# Nanobody design against a SnoaL-like domain-containing protein from Nocardioides

The nanobody covered a patch of this SnoaL-like protein where helix, strand and loop residues formed a largely aromatic surface with an acidic border.

Target sequence: MAETVQLLTTYAESIATRDWTRLRAVLADTTVVTLLHTGEQYDADGFVAFNRDYDGGWVFTADEVVDGGERGVLRAHVELEGETFHVATFASLDATSDRLTDLVEVWTEAVSPHPARG

Starting nanobody: QVQLQESGGGLVQAGGSLRLSCAASGRTGSIGYVGWFRQAPGKEREFVAAINRSSGSTNYADSVKGRFTISRDNAKNTVYLQMNSLKPEDTAVYYCAAAIEFKGAFRFGYWGQGTQVTVSS

Predicted starting complex, target first:
């Protein structure tokens, strides 16, 4: 039950510290990661490379991990060049490998409320 | 922390051509996209074209496809808009804009001051 939460915590720490070996270790070999907001998909190795290839002084901070049993959610944000980006990462436990699988991420930039919103 | 300066605007006859330049300075390494927008008097600002600085992928508004070409020179931190077969309807102030991008999320948060393009009939 808490194993998905522990894995998502390690997932977040790995990204925050740029520990790509540790990031790879929490992903099941057969996982697919979907970026919901773009439709892009990655296998485990591709997703690690995707993260590693982002340049700059971005800072990743985990905000919370929600325990949903077999599926959990990490909420986090990134600071980069004065901009904030938010993410929700959904992941399931692959009981065979005790690793994360079936990852879905949605990212958005932080914006001020639109003036037209009432 | 990102400054954009447009150049290349002016007056041109219908059917003519112009090339706009957008020079970026400051902390440019995290810019993911550079785009061009335009605003005619009394109208809303509209998207014209954008280029992904890393991949070189381009997107265009339907009204300019086949006539306008966006390109980049990353060594000079400059993006160009080649505008061919200009029409009076293309008359507007053209703005360069840049977006910091992360994991496919972005918005155009940095804007130049604009350059006037006037197409006479």
């Amino acid at each position: 039950m808490a194993e998905t939460v522990q894995l998502l915590t390690t997932y977040a720490e790995s990204i925050a510290t740029r520990d790509w070996t540790r990031l790879r270790a929490v992903l099941a070999d057969t996982t697919v990661v979907t970026l919901l907001h773009t439709g892009e998909q990655y296998d485990a190795d591709g997703f690690v490379a995707f993260n590693r290839d982002y340049d700059g002084g971005w800072v990743f901070t985990a905000d919370e991990v929600v325990d949903g049993g077999e599926r959990g959610v990490l909420r986090a944000h990134v600071e980069l060049e004065g901009e904030t980006f938010h993410v929700a990462t959904f992941a399931s436990l692959d009981a065979t490998s005790d690793r994360l699988t079936d990852l879905v991420e949605v990212w958005t930039e932080a914006v001020s409320p639109h003036p037209a919103r009432g | 922390q990102v400054q954009l300066q447009e150049s290349g605007g002016g007056l041109v006859q219908a059917g003519g051509s112009l090339r706009l330049s957008c020079a970026a300075s400051g902390r440019t390494g995290s810019i993911g996209y550079v785009g061009w927008f335009r605003q005619a008097p009394g109208k809303e600002r509209e998207f014209v074209a954008a280029i992904n600085r890393s991949s070189g992928s381009t997107n265009y508004a339907d009204s300019v496809k086949g006539r306008f070409t966006i390109s980049r020179d990353n060594a000079k931190n400059t993006v160009y808009l080649q505008m061919n077969s200009l029409k009076p309807e293309d008359t507007a102030v053209y703005y360069c804009a840049a977006a910091i991008e992360f994991k496919g999320a972005f918005r155009f948060g940095y804007w130049g001051q604009g350059t006037q393009v006037t197409v006479s009939s």

Binder loop CDR3 lay across target F50, Y54, W58, F85 and W107 and reached the acidic E81, E83 and E109, while CDR1 sat beside target L80 and E81. Numbering is sequential along each chain, with no antibody scheme. All structures and binding outcomes here were computed predictions, and none was measured. Each round applied several swaps to the parent, the best design up to that point.

Round 1. S30T/F102Y/G104P/F106V changed one CDR1 and three CDR3 positions. S30 had touched target L80 and E81, and F102 had nestled among target Y54, W58, V78, F85 and W107. G104 and F106 had made only glancing contact. Predicted binding after these swaps was far weaker. No reliable pose emerged; a hydroxyl in a hydrophobic site or a proline constraining the loop could have been responsible.

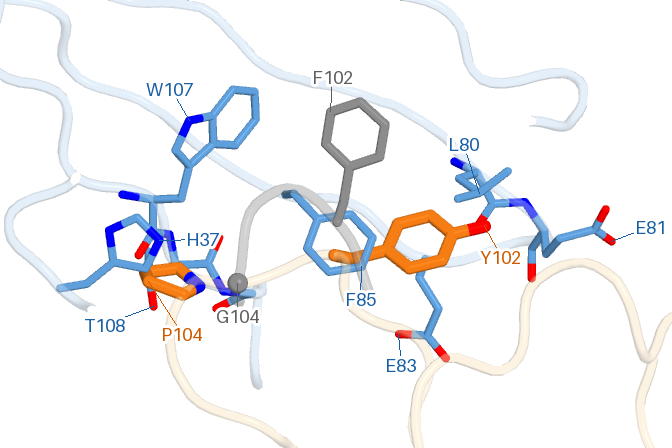
F102Y and G104P overlaid on the parent's pose near target H37, F85 and W107, with old side chains gray, new ones orange and target residues blue. In every panel, a dashed line is a polar contact in that particular model; a bond that most other predictions lack is treated as absent in the text.

Round 2. K103R/R107T replaced two basic CDR3 residues. K103 had lain against target F50, N51, Y54 and W107, hydrogen bonding to N51 and, through its own backbone, to H37 and Y54. R107 had formed a salt bridge with target E83 and touched E109. As a result of the pair, modelled affinity decreased sharply. The binder could not be placed with confidence, leaving each swap's share unclear.

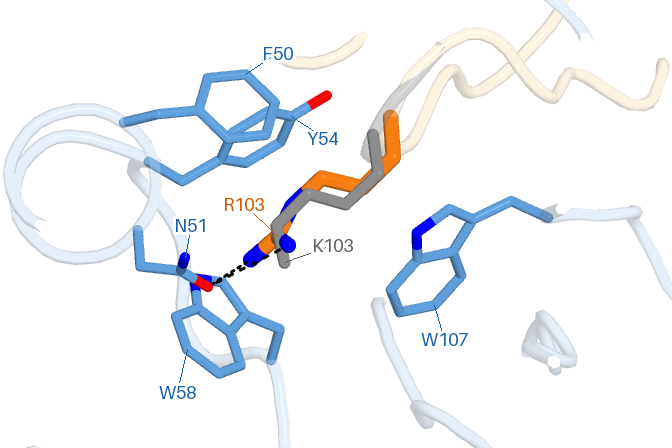
K103R among target F50, N51, Y54, W58 and W107.

Round 3. S30G/I100H removed the serine side chain beside target L80 and E81 and replaced a CDR3 isoleucine that had rested on target L80, E83 and F85. Carrying both, the nanobody was expected to bind about as well as the parent, which was retained. G30 only grazed the target, H100 kept just target E83, and binder A105 lost target F85. That packing was apparently dispensable or compensated for.

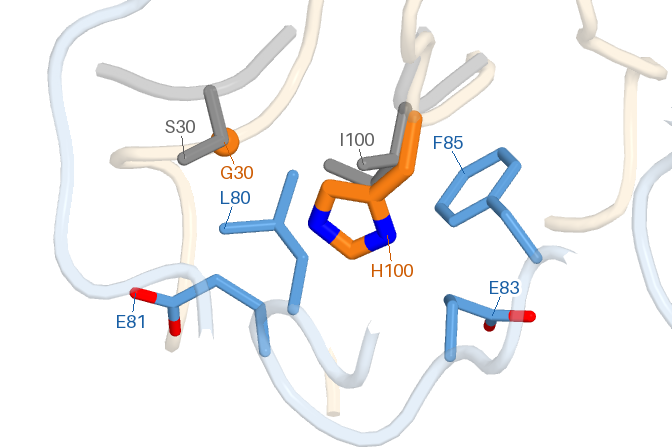
I100H and S30G beside target L80, E81, E83 and F85.

Round 4. G29S/I100P/G109S replaced the same isoleucine and two glycines, in CDR1 and CDR3, that had lacked stable target contacts. Computed binding after these swaps was stronger, and the variant became the parent. P100 rested on target E81 and E83, S109 hydrogen bonded to target E83, and S29 brushed target D55 and G56. Binder Y110 gained a hydrogen bond to target E81, while K103 lost its packing against target N51. The added bonds and a stiffer loop may both have helped.

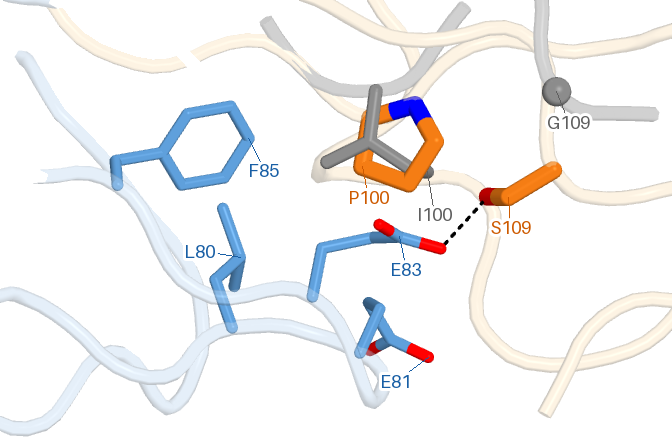
I100P and G109S near target L80, E81, E83 and F85.

Round 5. S30G/K103R/A105S altered the serine on target L80, the lysine among the aromatic rings, and a CDR3 alanine that had touched target F85, W107 and T108. As a result, predicted affinity decreased. R103 kept the lysine's contacts and added a salt bridge to target E105, and S105 hydrogen bonded to the backbone of target W107 and T108. Binder Y110 lost one bond to target E81. The contacts did not readily explain the decline, although stripping water from polar groups can cost more than new bonds repay.

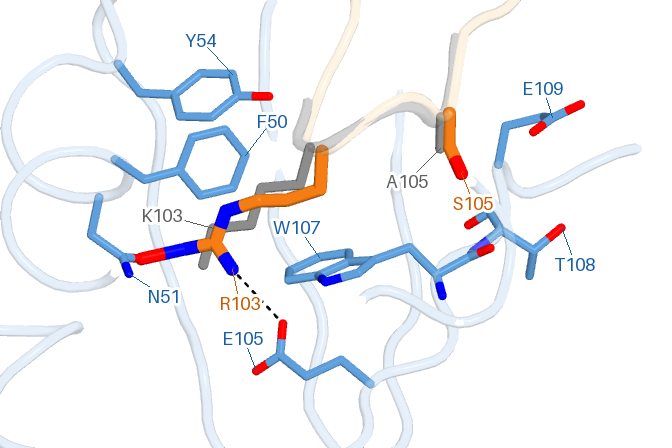
K103R and A105S with target N51, Y54, E105, W107 and T108.

Round 6. A105V/R107G enlarged that alanine and removed the arginine that had paired with target E83. Carrying these swaps, the design was predicted to be a weaker binder than the parent. V105 gained no new partners, G107 only skimmed target E83 and F85, and binder S109 lost its hydrogen bond to target E83. Crowding by valine or loosening by glycine could have disturbed this stretch of CDR3.

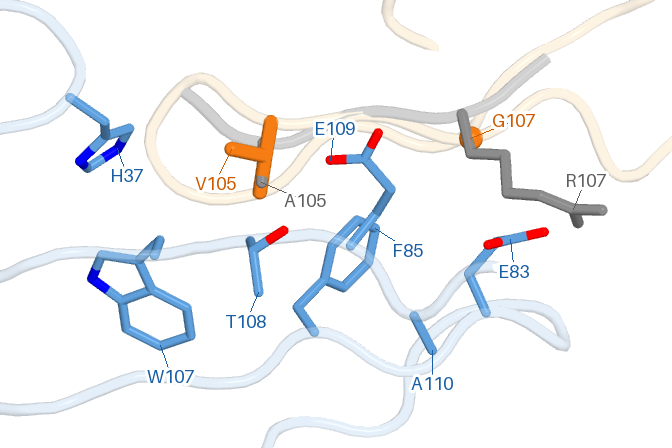
A105V and R107G near target E83, F85, W107, T108 and E109.

Round 7. S30H/K103W/Y110A placed rings at the serine beside target L80 and the lysine bonded to target N51, and trimmed a CDR3 tyrosine that had held target E81 by backbone and side chain. Modelled binding after the swaps was much weaker. No dependable pose remained. Tryptophan may have been too bulky for the lysine's site, and alanine could not reproduce the tyrosine's hydrogen bonds.

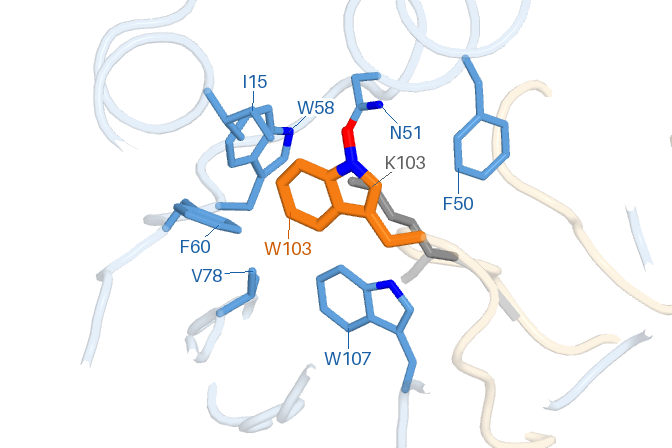
K103W with target F50, N51, W58, F60 and W107.

Round 8. S30G/R107V replaced the serine touching target L80 and the arginine spanning target E83 and E109. As a result of the pair, computed affinity increased, and both swaps were carried forward. The G30 backbone hydrogen bonded to target D55, and V107 lay against target E83 and E109. The arginine's salt bridge thus appeared unnecessary, perhaps because valine supplied packing that glycine had not in round 6. Neither swap could be credited alone.

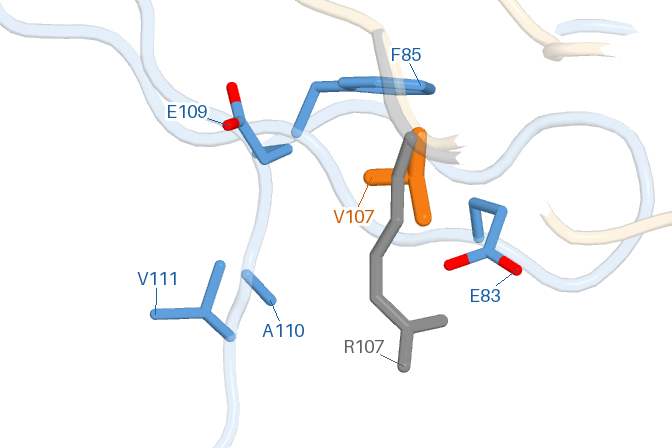
R107V beside target E83, F85, E109 and V111.

Round 9. E101Y/G104S changed a CDR3 glutamate that had hydrogen bonded to target Y54 and the glycine lying lightly against target H37, T38 and Y54. Carrying the pair, the nanobody was expected to bind far more weakly than the parent. Its position on the target became uncertain. The glutamate's bond may have mattered, or the loop may have needed a backbone shape that glycine adopts most easily.

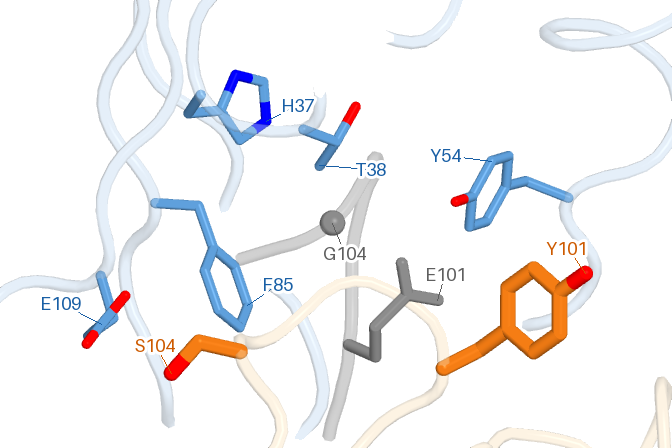
E101Y and G104S overlaid on the parent's pose near target H37, T38 and Y54.

Round 10. F102M/K103I/A105R replaced three CDR3 residues that had all touched target W107 and together covered much of the aromatic surface. Predicted binding after these swaps was far weaker. There was no trustworthy pose to inspect. Methionine lacks a flat ring, isoleucine a polar tip, and arginine the compactness of alanine, so any of them could have spoiled the fit.

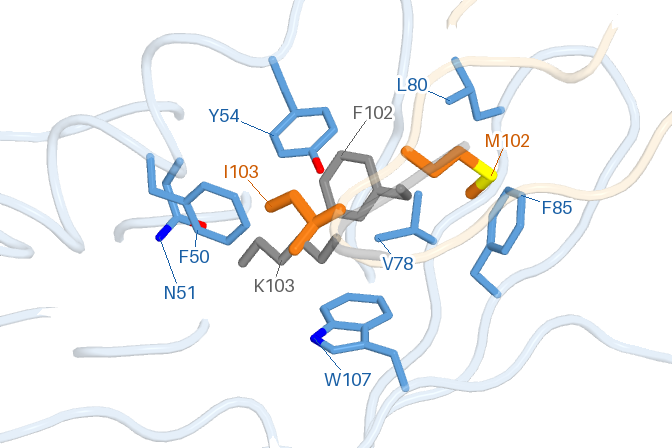
K103I and F102M overlaid on the parent's pose among target F50, N51, Y54, F85 and W107.

Round 11. R27P/F102Y/G104N/Y110W changed both sides of the hold on target E81, a salt bridge from R27 in CDR1 and hydrogen bonds from Y110. It also replaced the phenylalanine in the aromatic cluster and the glycine near target H37. As a result, modelled affinity fell steeply. No clear binding position was found. As in round 1, F102Y came with the loss of G104, which cast suspicion on both without separating them.

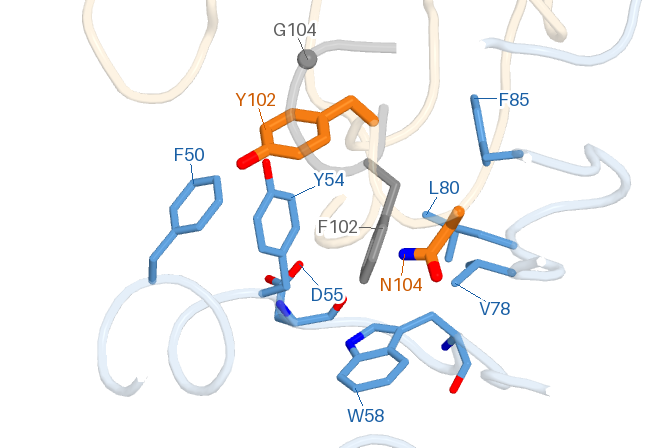
F102Y and G104N overlaid on the parent's pose near target Y54, W58, V78 and F85.

Round 12. F102M/K103I replaced the neighbors that had shared target Y54 and W107, this time leaving binder A105 intact. With these two swaps, the design was computed to be a much weaker binder than the parent. It again lacked a reliable pose. A105R was therefore not needed for a loss like that of round 10, suggesting that one or both of these residues anchored the loop.

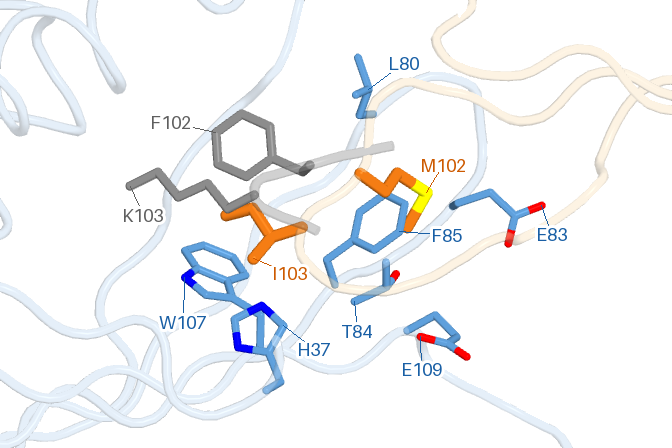
K103I and F102M overlaid on the parent's pose beside target H37, L80, F85 and W107.

Round 13. R27M/E101S/F106Y/Y110N replaced the arginine and tyrosine holding target E81, the glutamate bonded to target Y54, and a CDR3 phenylalanine grazing target F85 and E109. Binding after the swaps was predicted to be weaker. M27 and N110 made no lasting contact, S101 and Y106 touched only lightly, and G30 lost its bond to target D55. Binder T28 and I31 picked up target E81, apparently too little to offset the lost polar contacts.

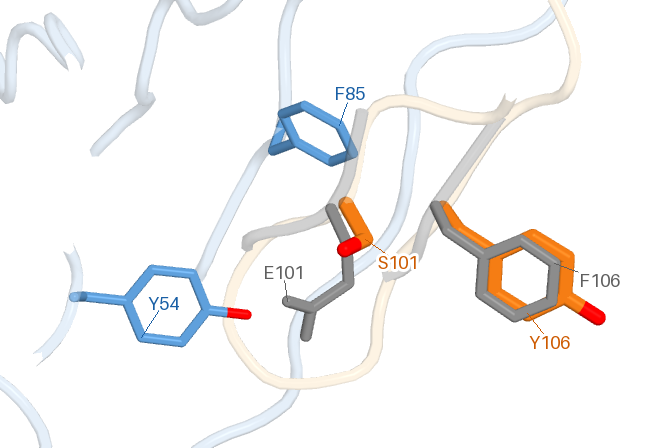
E101S and F106Y with target Y54 and F85.

Round 14. K103Y/S109N/Y110E changed CDR3 residues that had hydrogen bonded to target N51, E83 and E81, respectively. As a result of the three, expected affinity decreased greatly. The pose was unresolved. A rigid ring may have fitted poorly in the lysine's place, and the new glutamate could have been repelled by the target's acidic border.

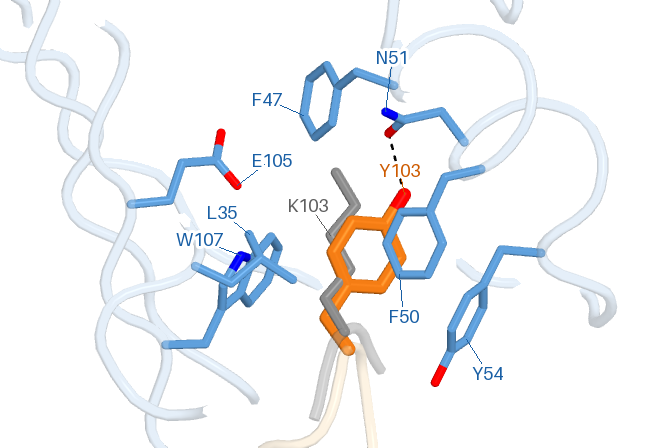
K103Y among target L35, F47, F50, N51, Y54 and W107.

Round 15. G30M/P100I/E101F/V107R put hydrophobic side chains where G30 had bonded to target D55 and E101 to target Y54. It also restored the starting residues at two positions touching target E83. Carrying this set, the nanobody was modelled as a far weaker binder than the parent. It could not be placed reliably. Since I100 and R107 had been compatible with the starting pose, G30M and E101F seemed the likelier causes.

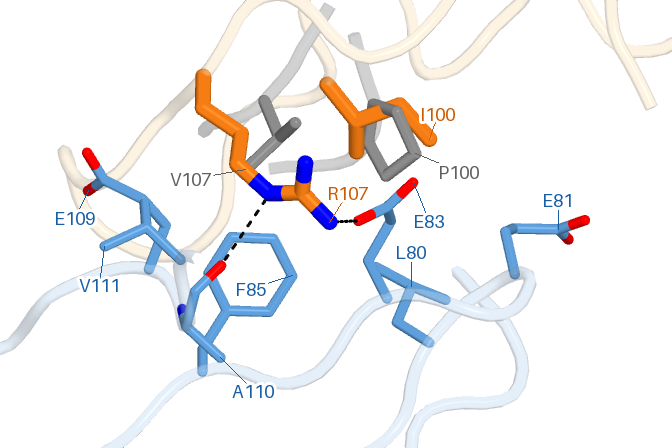
P100I and V107R near target L80, E81, E83, F85 and E109.

Round 16. P100H/E101L/K103R/V107R changed the proline and valine against target E83 and the glutamate and lysine bonded to target Y54. Computed binding after these swaps was much weaker. No convincing pose emerged. H100, R103 and R107 had each appeared in a defined complex before, so the cause may have been their combination or the loss of E101.

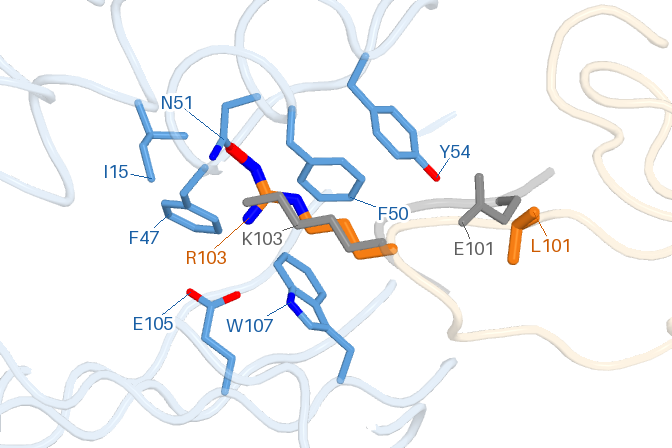
K103R and E101L with target F50, N51, Y54, E105 and W107.

Round 17. F106G/Y110H removed the ring that had skimmed target F85 and E109 and replaced the tyrosine on target E81. As a result of the pair, predicted affinity dropped sharply. H110 bonded to target E83 instead, and G106 grazed target E109. Binder R27 and P100 lost target E81, and G30 lost its bond to target D55, although binder Q1, S29 and P100 found new contacts. Such widespread changes suggested a shifted pose, possibly because the ring at binder position 106 had supported the loop's shape.

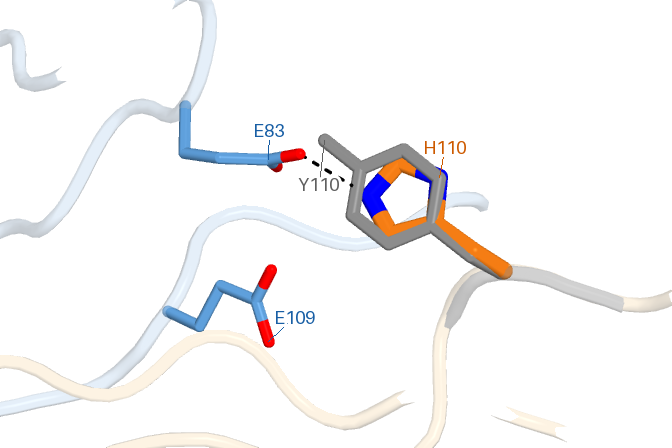
Y110H near target E83 and E109, with the parent overlaid on the variant's pose.

Round 18. R27N/Y110W replaced the arginine that had formed a salt bridge with target E81 and the tyrosine that had hydrogen bonded to it. Carrying both, the design was expected to be a weaker binder than the parent. W110 still lay against target E81 but made no hydrogen bonds, N27 scarcely reached it, and G30 lost its bond to target D55. Aromatic bulk seemed a poor substitute for those polar interactions.

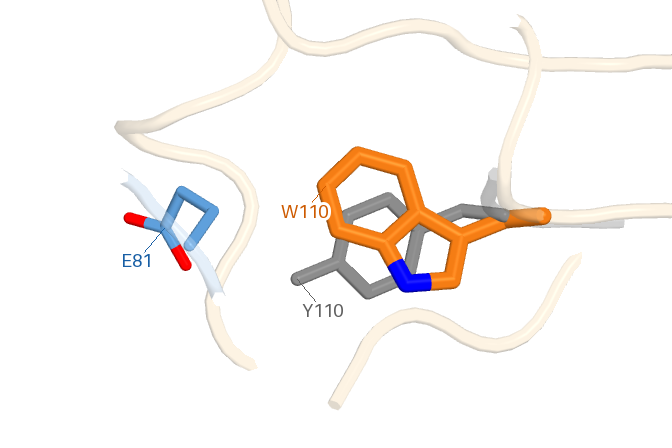
Y110W beside target E81.

Round 19. R27S/S29Q/F106Y/S109N replaced the arginine paired with target E81, the serine brushing target D55, G56 and E81, the phenylalanine near target F85 and E109, and the serine bonded to target E83. Predicted binding after these swaps was stronger, and the variant became the parent. N109 kept the bond to target E83 and bonded to the backbone of target E81, a contact that Y110 lost. Q29 lay against target D55, R53 in CDR2 gained a salt bridge to that aspartate, and P100 reached target L80. S27 had no stable contact and Y106 stayed peripheral. The gains around target D55 may have outweighed the lost salt bridge.

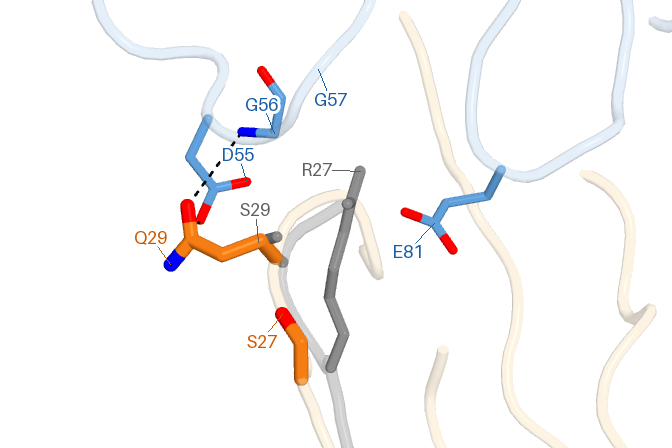
S29Q and R27S near target D55, G56, G57 and E81.

The best design overall came from round 19 and included the surviving swaps of rounds 4 and 8. It differed from the start by R27S/G29Q/S30G/I100P/F106Y/R107V/G109N and was predicted to bind far more strongly, with a confidently modelled interface.

Final nanobody: QVQLQESGGGLVQAGGSLRLSCAASGSTQGIGYVGWFRQAPGKEREFVAAINRSSGSTNYADSVKGRFTISRDNAKNTVYLQMNSLKPEDTAVYYCAAAPEFKGAYVFNYWGQGTQVTVSS

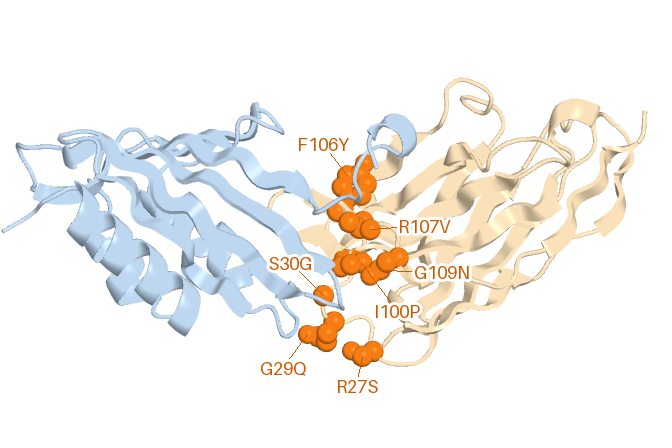
The whole final complex, with the target pale blue, the binder pale orange and side chains that differ from the start as orange spheres.

The predictions favored preserving the center of CDR3 on the target's aromatic surface. That meant a glutamate at binder position 101 to bond with target Y54, a phenylalanine at 102 among target Y54, W58, V78, F85 and W107, and a lysine at 103, whose slender chain could lie along rings while bonding to target N51. Glycine at binder position 104 and alanine at 105 kept the adjoining stretch compact. Every variant that altered this segment fared worse, although none changed just one residue.

Along the acidic border, the predictions favored compact packing and neutral hydrogen bond donors: proline at binder position 100, valine at 107, asparagine or serine at 109 for target E83, and tyrosine at 110 for target E81. Binder Q29, G30 and R53 together engaged target D55, and either phenylalanine or tyrosine was accommodated at binder position 106. The starting salt bridges from R27 and R107 could be given up when other contacts formed. The predictions argued against bulky or branched replacements for K103, glycine at binder positions 106 or 107, and surrendering the hydrogen bonds of E101 and Y110.